# A minibinder for an Enterococcus OmpR/PhoB-type domain protein

A lone methionine sits among leucines, isoleucines and charged side chains at the site considered here, on an OmpR/PhoB-type domain-containing protein from Enterococcus. All structures and binding outcomes below are predictions drawn from a modeled interface, and none has been measured.

Target sequence: MYNIGVASFLGTLSKEYMKKVNEIGQVHLIHQENIQLMIKEVDCIVIPDDSDDDNRMSVVLKAIIEIKAQTNKLVWVLTKETNSIKNLVFLKLGVDGVLPINDFPEEFSLVMENALHRQKNGLNHDTQMGSISLEERISDEFPLFELFPSNLSVIINGEKEICLTRLEYRTLEILYRNRNQAVSYKEIYETVWKDDIGNKQYRVANLIFHLRKKVEKDKDNPQFIKTVRSIGYRLSL

Starting minibinder, 79 residues: SIKALEERKLREMKTLLNMQKIVAVDYDVTPEAKRVLKKIEDLYNRAKDGEVPVLANVPKYIDLSEEFNRLVREQVRNQ

Co-folded model of the target and the binder:
Amino acid sequence: MYNIGVASFLGTLSKEYMKKVNEIGQVHLIHQENIQLMIKEVDCIVIPDDSDDDNRMSVVLKAIIEIKAQTNKLVWVLTKETNSIKNLVFLKLGVDGVLPINDFPEEFSLVMENALHRQKNGLNHDTQMGSISLEERISDEFPLFELFPSNLSVIINGEKEICLTRLEYRTLEILYRNRNQAVSYKEIYETVWKDDIGNKQYRVANLIFHLRKKVEKDKDNPQFIKTVRSIGYRLSL
Amino acid sequence: SIKALEERKLREMKTLLNMQKIVAVDYDVTPEAKRVLKKIEDLYNRAKDGEVPVLANVPKYIDLSEEFNRLVREQVRNQ
Repeated sequence: MYNIGVASFLGTLSKEYMKKVNEIGQVHLIHQENIQLMIKEVDCIVIPDDSDDDNRMSVVLKAIIEIKAQTNKLVWVLTKETNSIKNLVFLKLGVDGVLPINDFPEEFSLVMENALHRQKNGLNHDTQMGSISLEERISDEFPLFELFPSNLSVIINGEKEICLTRLEYRTLEILYRNRNQAVSYKEIYETVWKDDIGNKQYRVANLIFHLRKKVEKDKDNPQFIKTVRSIGYRLSL
Repeated sequence: SIKALEERKLREMKTLLNMQKIVAVDYDVTPEAKRVLKKIEDLYNRAKDGEVPVLANVPKYIDLSEEFNRLVREQVRNQ
């Protein structure tokens, strides 16, 4: 079963939340003195943020920075107060979710369980069990793209992890965010290269060519990354 | 209203700035991180004082905050 770290030095989970978390796995309390050991021992980390002043809030920010300096494991922040700018900055630090503390802990428990199940399935692909056809196991016609920004990689339909260059990852990410819609040549190269040095359509085409070689079964008959004539490209899922 | 939204964003910006100032002291952050924090504080003050539009500058505020946090994380990772 899963090992779930709760950063108890940052705040308190209610009995209702703790009950739901204990239904998913074994809870391990994380304190300042054992945080380095516990990061290695747990599958995910839950940060209860019940801070009500800037000093307490800074302790939460410091904890997130220290955790994400050491691990890519799943991290959630549960907070009583929503500050959209703070929440976005936490997410940009690599927190996997920032969720409100409320009377319905079921939402968080489902989010956590689904994320843990997805992560466990990804780890199983390092074994021969991971080579079992996703079609046989799931019989799923919907392609599953799982992007991992910290690893610059993608897993497609639970298959072997595909390593990407930083430019390839950025390209796939913008196509994924706008999946099933065309993304223009201009938007792709402005996002990927983070500048506007002019129209570099051939750079985008070369990048798409190399990306297709990695993610398509047949790069010449793409199933996922499709050309939208005279506009750009689209990730079709 | 737009004015109420601007006031809320300014409070959110202030909260984050105060948190990052405490972090900067506690970690004795690098000169580069201090320079980024100064840019964050300057942007907040200019928005608060009406010198720049609040809502239009929220994305820049977030980008600067991300850069500050990244520099602190790099310092922590290397120590």

Two binder helices face the target. Helix 1 runs from target N83, S84 and I85 past that methionine, M57, to K62 and E66. Helix 3 crosses target I85, L88, V89, K92 and L93 before reaching I65, K68 and A69. Every mutation is in the binder, and each mutant is made from and compared with the best design so far.

Mutant 1. E12->K with V58->A is predicted to destabilize the complex severely. Binder E12 normally hydrogen-bonds to the side chain and backbone of target S84, and binder V58 rests against target I85. Lysine reverses the charge and alanine removes nonpolar surface, so either could be costly. The mutant cannot be placed reliably, and the starting design stays.

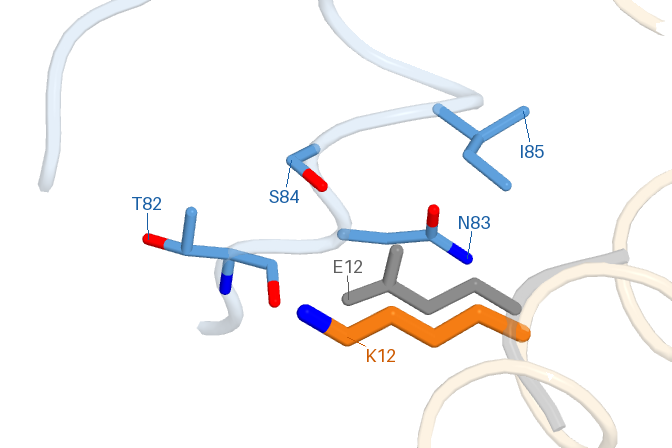
E12->K on the earlier pose near target N83, S84 and I85, with the old side chain gray, the new one orange and target residues blue. These views use one predicted model apiece and draw its polar contacts as dashes; the text counts only contacts that most of the models share.

Mutant 2. Pairing E12->V with L16->F is computed to be highly unfavorable. A valine side chain cannot reproduce glutamate's hydrogen bonds to target S84, while phenylalanine adds bulk where leucine meets target V89. No trustworthy structure shows the new contacts. Both mutants so far remove binder E12, which casts suspicion on that loss without isolating it.

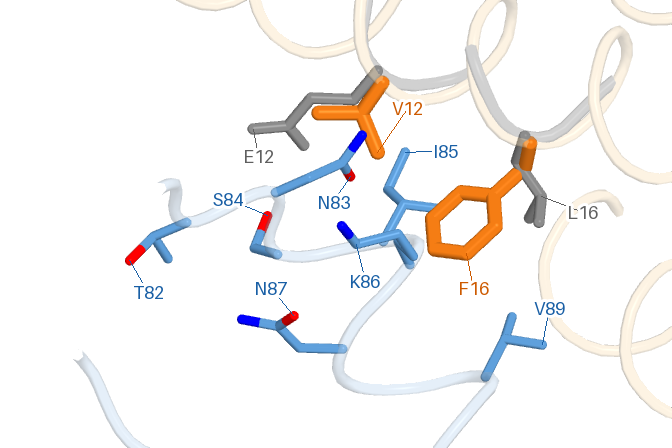
E12->V and L16->F laid onto the earlier pose, near target S84, I85 and V89.

Mutant 3. With T15->I and Y61->F, predicted binding is improved. Binder Y61 only grazes target I85, whereas phenylalanine, lacking the hydroxyl, settles against it. At binder position 15, threonine's packing on target M57 gives way to light contact with D54, M57, E81 and N83. Better nonpolar cover for target I85 is a plausible explanation, though the mutations are not tested apart. Both are carried forward.

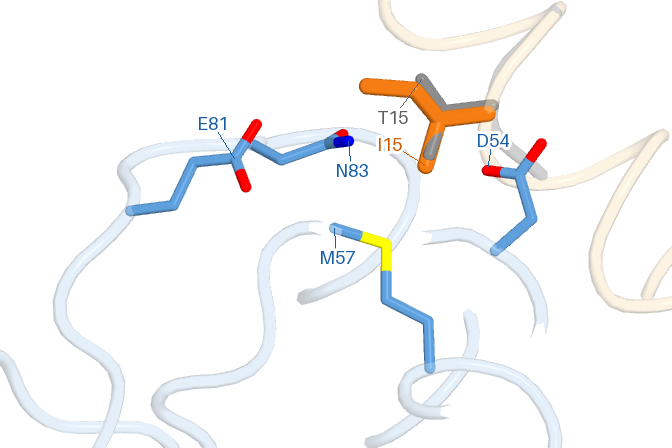
T15->I beside target D54, M57, E81 and N83.

Mutant 4. E66->R plus R73->K is predicted to be strongly deleterious. Binder E66 forms a salt bridge with target K92, and arginine would put like charges together there. Binder R73 lies along target I65, K68 and A69 and hydrogen-bonds to the backbone of L93, which the shorter lysine might miss. With no dependable pose, both explanations remain inferences.

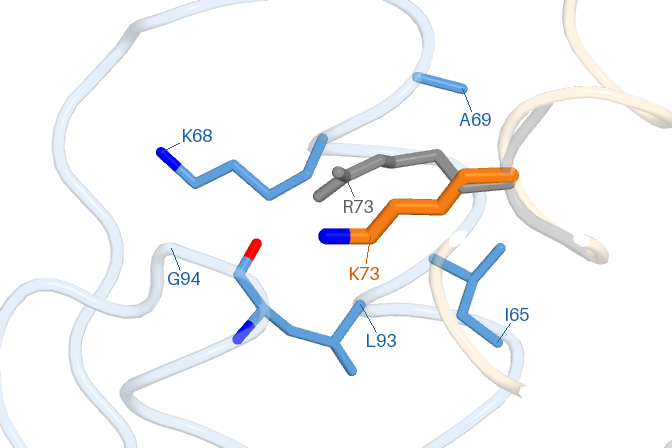
R73->K laid onto the earlier pose, among target I65, K68, A69 and L93.

Mutant 5. After E66->W and N69->W, predicted binding is sharply reduced. The first mutation removes the salt bridge to target K92, and the second puts a large ring system where a compact asparagine touches target L93. Crowding at binder position 69 is possible, but the modeled placement is too uncertain to show it.

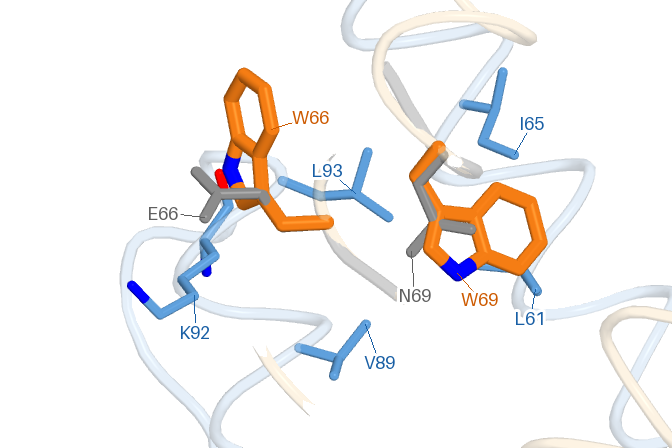
N69->W and E66->W laid onto the earlier pose, near target L61, I65, K92 and L93.

Mutant 6. I62->A together with R73->I is predicted to stabilize the complex. Alanine still touches target L88 and K92 but leaves V89. Isoleucine keeps arginine's packing on target I65, K68 and A69 without its backbone hydrogen bond, suggesting that a nonpolar side chain is enough here. Meanwhile, the salt bridge to target K92 passes from binder E66 to binder D63, and binder V23 shifts from target K62 to I65. Both mutations are kept.

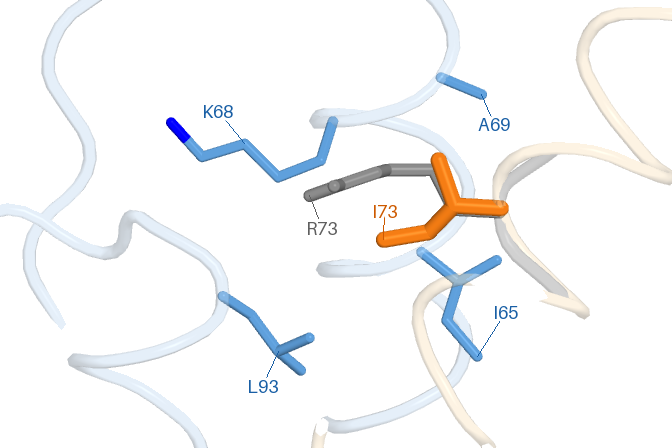
R73->I near target I65, K68, A69 and L93, with the old binder laid onto the new pose.

Mutant 7. Combining E12->L and I22->M is predicted to be very damaging. In the best design so far, binder E12 hydrogen-bonds to target S84 and the backbone of I85, which leucine's side chain cannot do. Methionine replaces a branched residue lying against target D54, N55 and S58 with a more flexible one. No reliable complex emerges, as with the earlier replacements of binder E12.

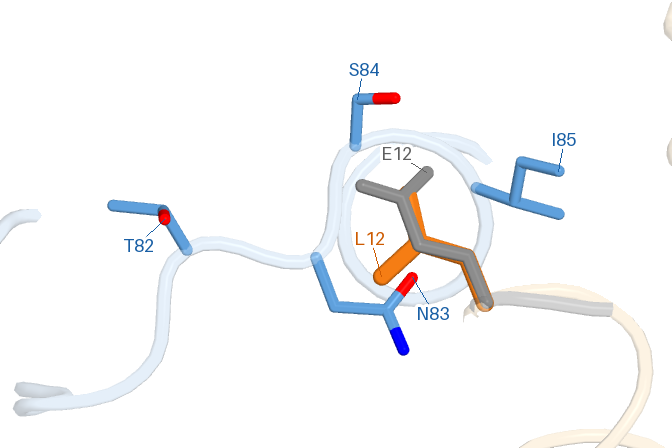
E12->L laid onto the earlier pose, beside target T82, N83, S84 and I85.

Mutant 8. M19->A with N69->L is computed to be favorable. Binder M19 reaches target M57, S58, L61 and K86, while alanine sits against D54, M57 and S58. Binder L16 moves from target I85 and V89 onto M57 and L61, perhaps using the vacated space. At binder position 69, leucine meets the same target L61 and L93 as asparagine, and probably suits these hydrophobic neighbors better. Both mutations join the best design so far.

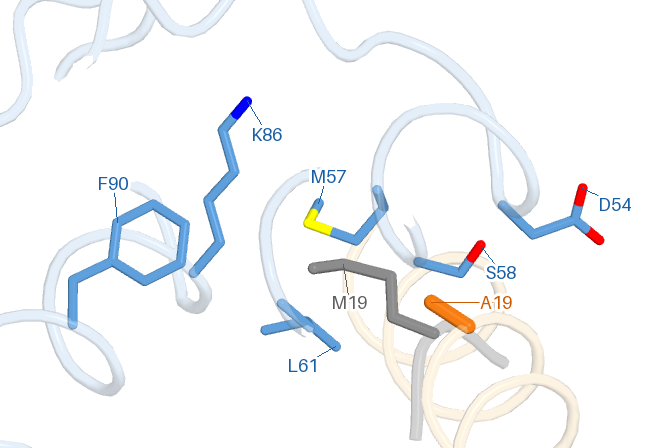
M19->A among target D54, M57, S58, L61 and K86.

Mutant 9. E12->R and L69->E are predicted to destabilize the complex greatly. Binder E12 lies near the like-charged target E81, so arginine might look helpful, but it cannot stand in as a hydrogen-bond acceptor for the backbone of target I85. Glutamate at binder position 69 would also press a charge against target L61 and L93. Either could explain the result, and the new contacts are undetermined.

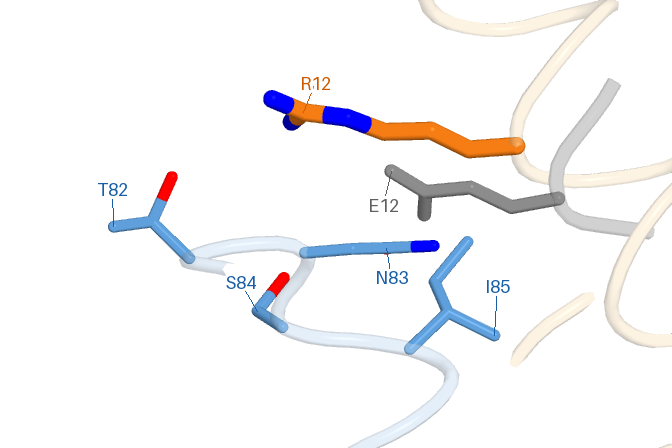
E12->R beside target T82, N83, S84 and I85.

Mutant 10. With A62->E and E66->W, predicted binding is essentially unchanged. Glutamate keeps alanine's contact with target L88 and trades K92 for V89. Tryptophan covers target K92 and L93 and hydrogen-bonds to the K92 backbone, but binder R70 loses that same bond and its L93 contact, so the exchange may be even. Neither mutation is kept. Tolerance of E66->W here points toward N69->W as the problem in mutant 5, although the backgrounds differ.

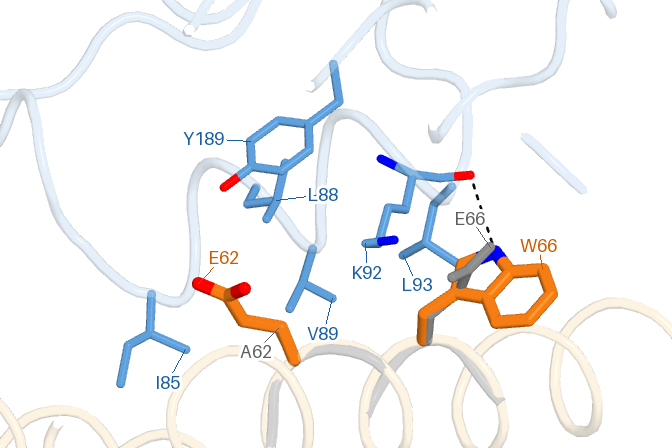
A62->E and E66->W near target L88, V89, K92 and L93, with the old binder laid onto the new pose.

Mutant 11. Y27->E alongside L69->Y is predicted to be deleterious. Binder Y27 leans on target K62 and I65 and hydrogen-bonds to target E66, whereas glutamate only brushes K62. The new tyrosine adds target I65 and V89 to leucine's contacts, but binder L16 and V23 both lose target L61. The larger ring may displace its neighbors, so touching more of the target need not help.

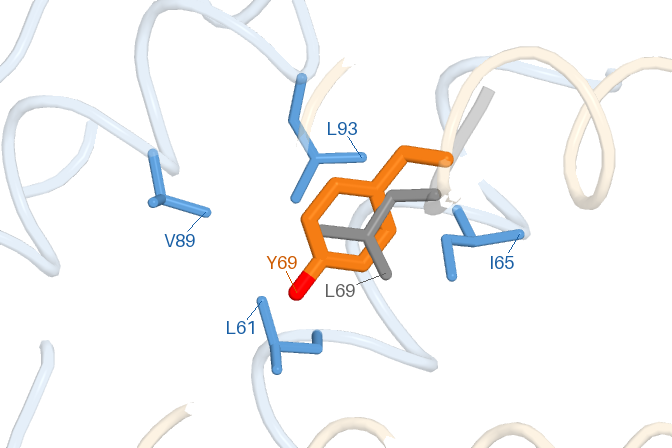
L69->Y among target L61, I65, V89 and L93.

Mutant 12. The pair L16->F and I22->V is predicted to be neutral. Phenylalanine retains target M57 and L61 and extends to K86 and V89. The shorter valine keeps target S58 but no longer reaches N55. Neither is adopted, though the room for this ring suggests that E12->V is the more harmful part of mutant 2.

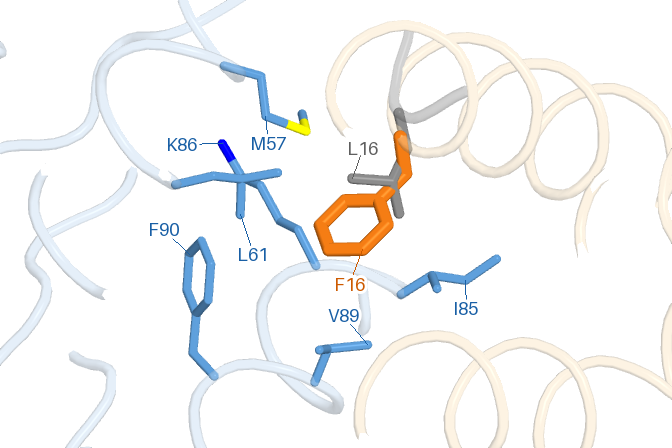
L16->F among target M57, L61, K86 and V89.

Mutant 13. A62->V and R77->A leave predicted binding about the same. Valine adds target V89 to the contacts with L88 and K92. At binder position 77, alanine still touches target A69 but gives up arginine's hydrogen bond to the K68 backbone. That bond may be worth little, or the added packing may offset its loss. The best design so far stands.

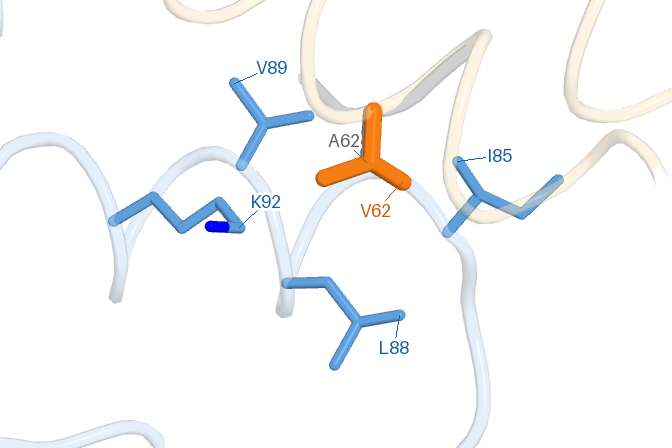
A62->V beside target I85, L88, V89 and K92.

Mutant 14. L16->N with A19->G is computed to be strongly unfavorable. Binder L16 and A19 both lie against target M57, with the leucine also covering L61. Asparagine would bring a polar amide to this oily surface, and glycine removes a methyl group and tends to loosen helices. Both effects are plausible, but the mutant has no well-defined pose in which to check them.

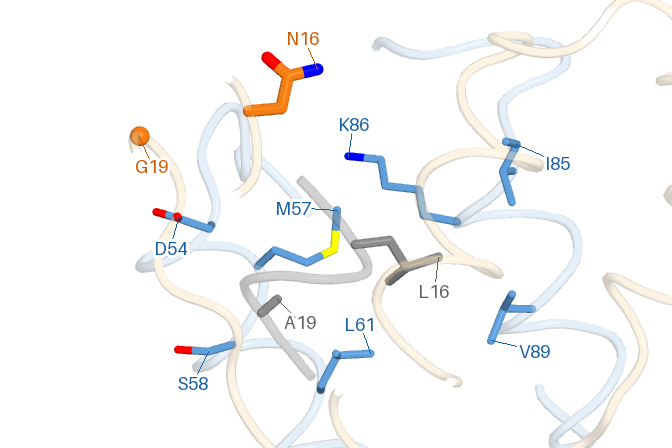
L16->N and A19->G laid onto the earlier pose, near target D54, M57, S58 and L61.

Mutant 15. N18->K plus S65->Y is predicted to be tolerated, without a gain. Lysine touches target D54 as asparagine does, forming no salt bridge despite the opposite charges. Tyrosine keeps serine's contact with target V89 and reaches L61, while binder L16 leaves that leucine for target I85 and K86. The packing seems merely redistributed, and neither mutation is retained.

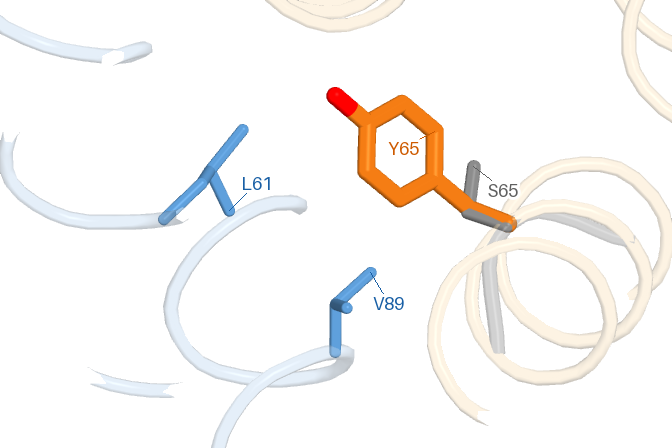
S65->Y near target L61 and V89, with the old binder laid onto the new pose.

Mutant 16. For Y27->E and D63->Y, the predicted effect is neutral. Glutamate again gives up tyrosine's packing and hydrogen bond, scarcely reaching target K62. Binder position 63 loses its salt bridge to target K92, but binder E66 takes it over, which may cushion the change. Neither is kept. Since Y27->E is tolerated here, L69->Y is the likelier liability in mutant 11.

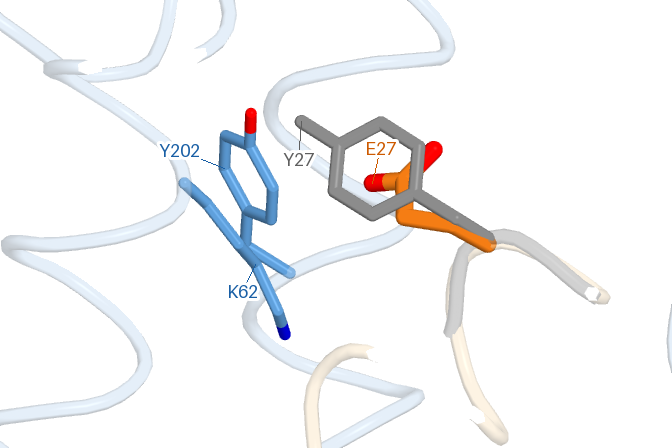
Y27->E with target K62 and Y202, the old binder laid onto the new pose.

Mutant 17. After F61->W and E66->Y, predicted binding is effectively unchanged. Tryptophan rests on target I85 just as phenylalanine does. Tyrosine keeps target K92 and adds L93, while binder R70 loses its contacts with both. As in mutant 10, an aromatic residue at binder position 66 seems to replace existing interactions, and the pair is not carried forward.

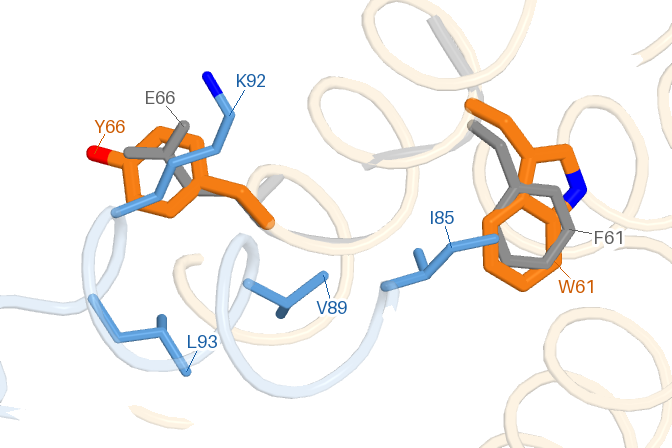
E66->Y and F61->W near target I85, V89, K92 and L93.

Mutant 18. A19->M combined with V72->T is predicted to destabilize the complex. The restored methionine touches target M57 and L61 but drops alanine's contacts with D54 and S58, and binder L16 loses target M57. Threonine still meets target I65, bringing a hydroxyl to a nonpolar contact. The result fits a preference for alanine over methionine at binder position 19, though V72->T may share the cost.

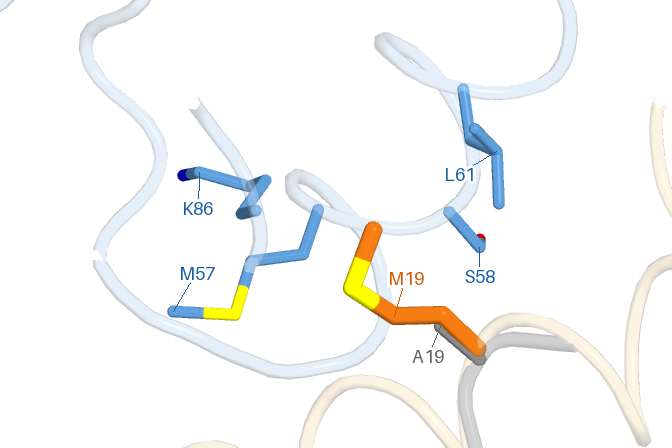
A19->M near target M57, S58, L61 and K86, with the old binder laid onto the new pose.

The best design overall is mutant 8, which carries T15->I, M19->A, Y61->F, I62->A, N69->L and R73->I. Its predicted binding is greatly improved over the start, and its interface is modeled with confidence.

Final sequence: SIKALEERKLREMKILLNAQKIVAVDYDVTPEAKRVLKKIEDLYNRAKDGEVPVLANVPKFADLSEEFLRLVIEQVRNQ

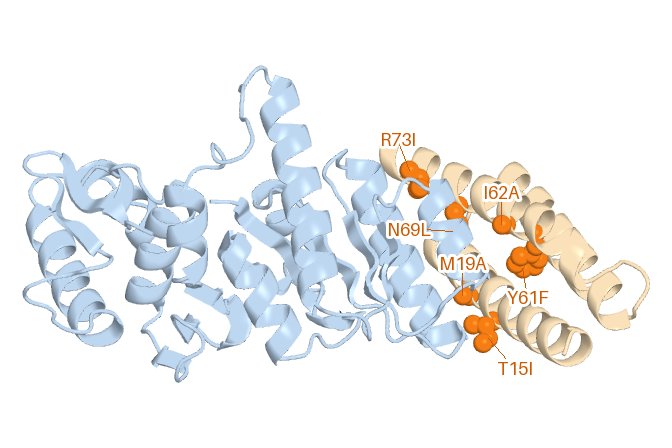
The whole final complex, with the target pale blue, the binder pale orange and side chains that differ from the start as orange spheres.

The predictions favor a binder that covers target M57, L61, I65, I85 and L93 with well-fitted nonpolar side chains. Because mutations come in pairs, each positional preference is an inference. On binder helix 1, the favored pattern is leucine or phenylalanine at 16 beside a small alanine at 19, with isoleucine at 15. On binder helix 3, it is an aromatic ring at 61, leucine at 69 and aliphatic residues at 72 and 73, while alanine is enough at 62.

Among polar features, the predictions most consistently favor keeping binder E12, whose carboxylate can accept backbone hydrogen bonds where the target's loop enters a helix at S84 and I85. An acidic residue at binder position 63 or 66 suits target K92, and binder positions 18, 22, 27, 65 and 77 allow some variation. The changes to avoid are replacing binder E12, putting a large ring or negative charge at 69, combining a polar residue at 16 with glycine at 19, and probably facing target K92 with a positive charge at 66.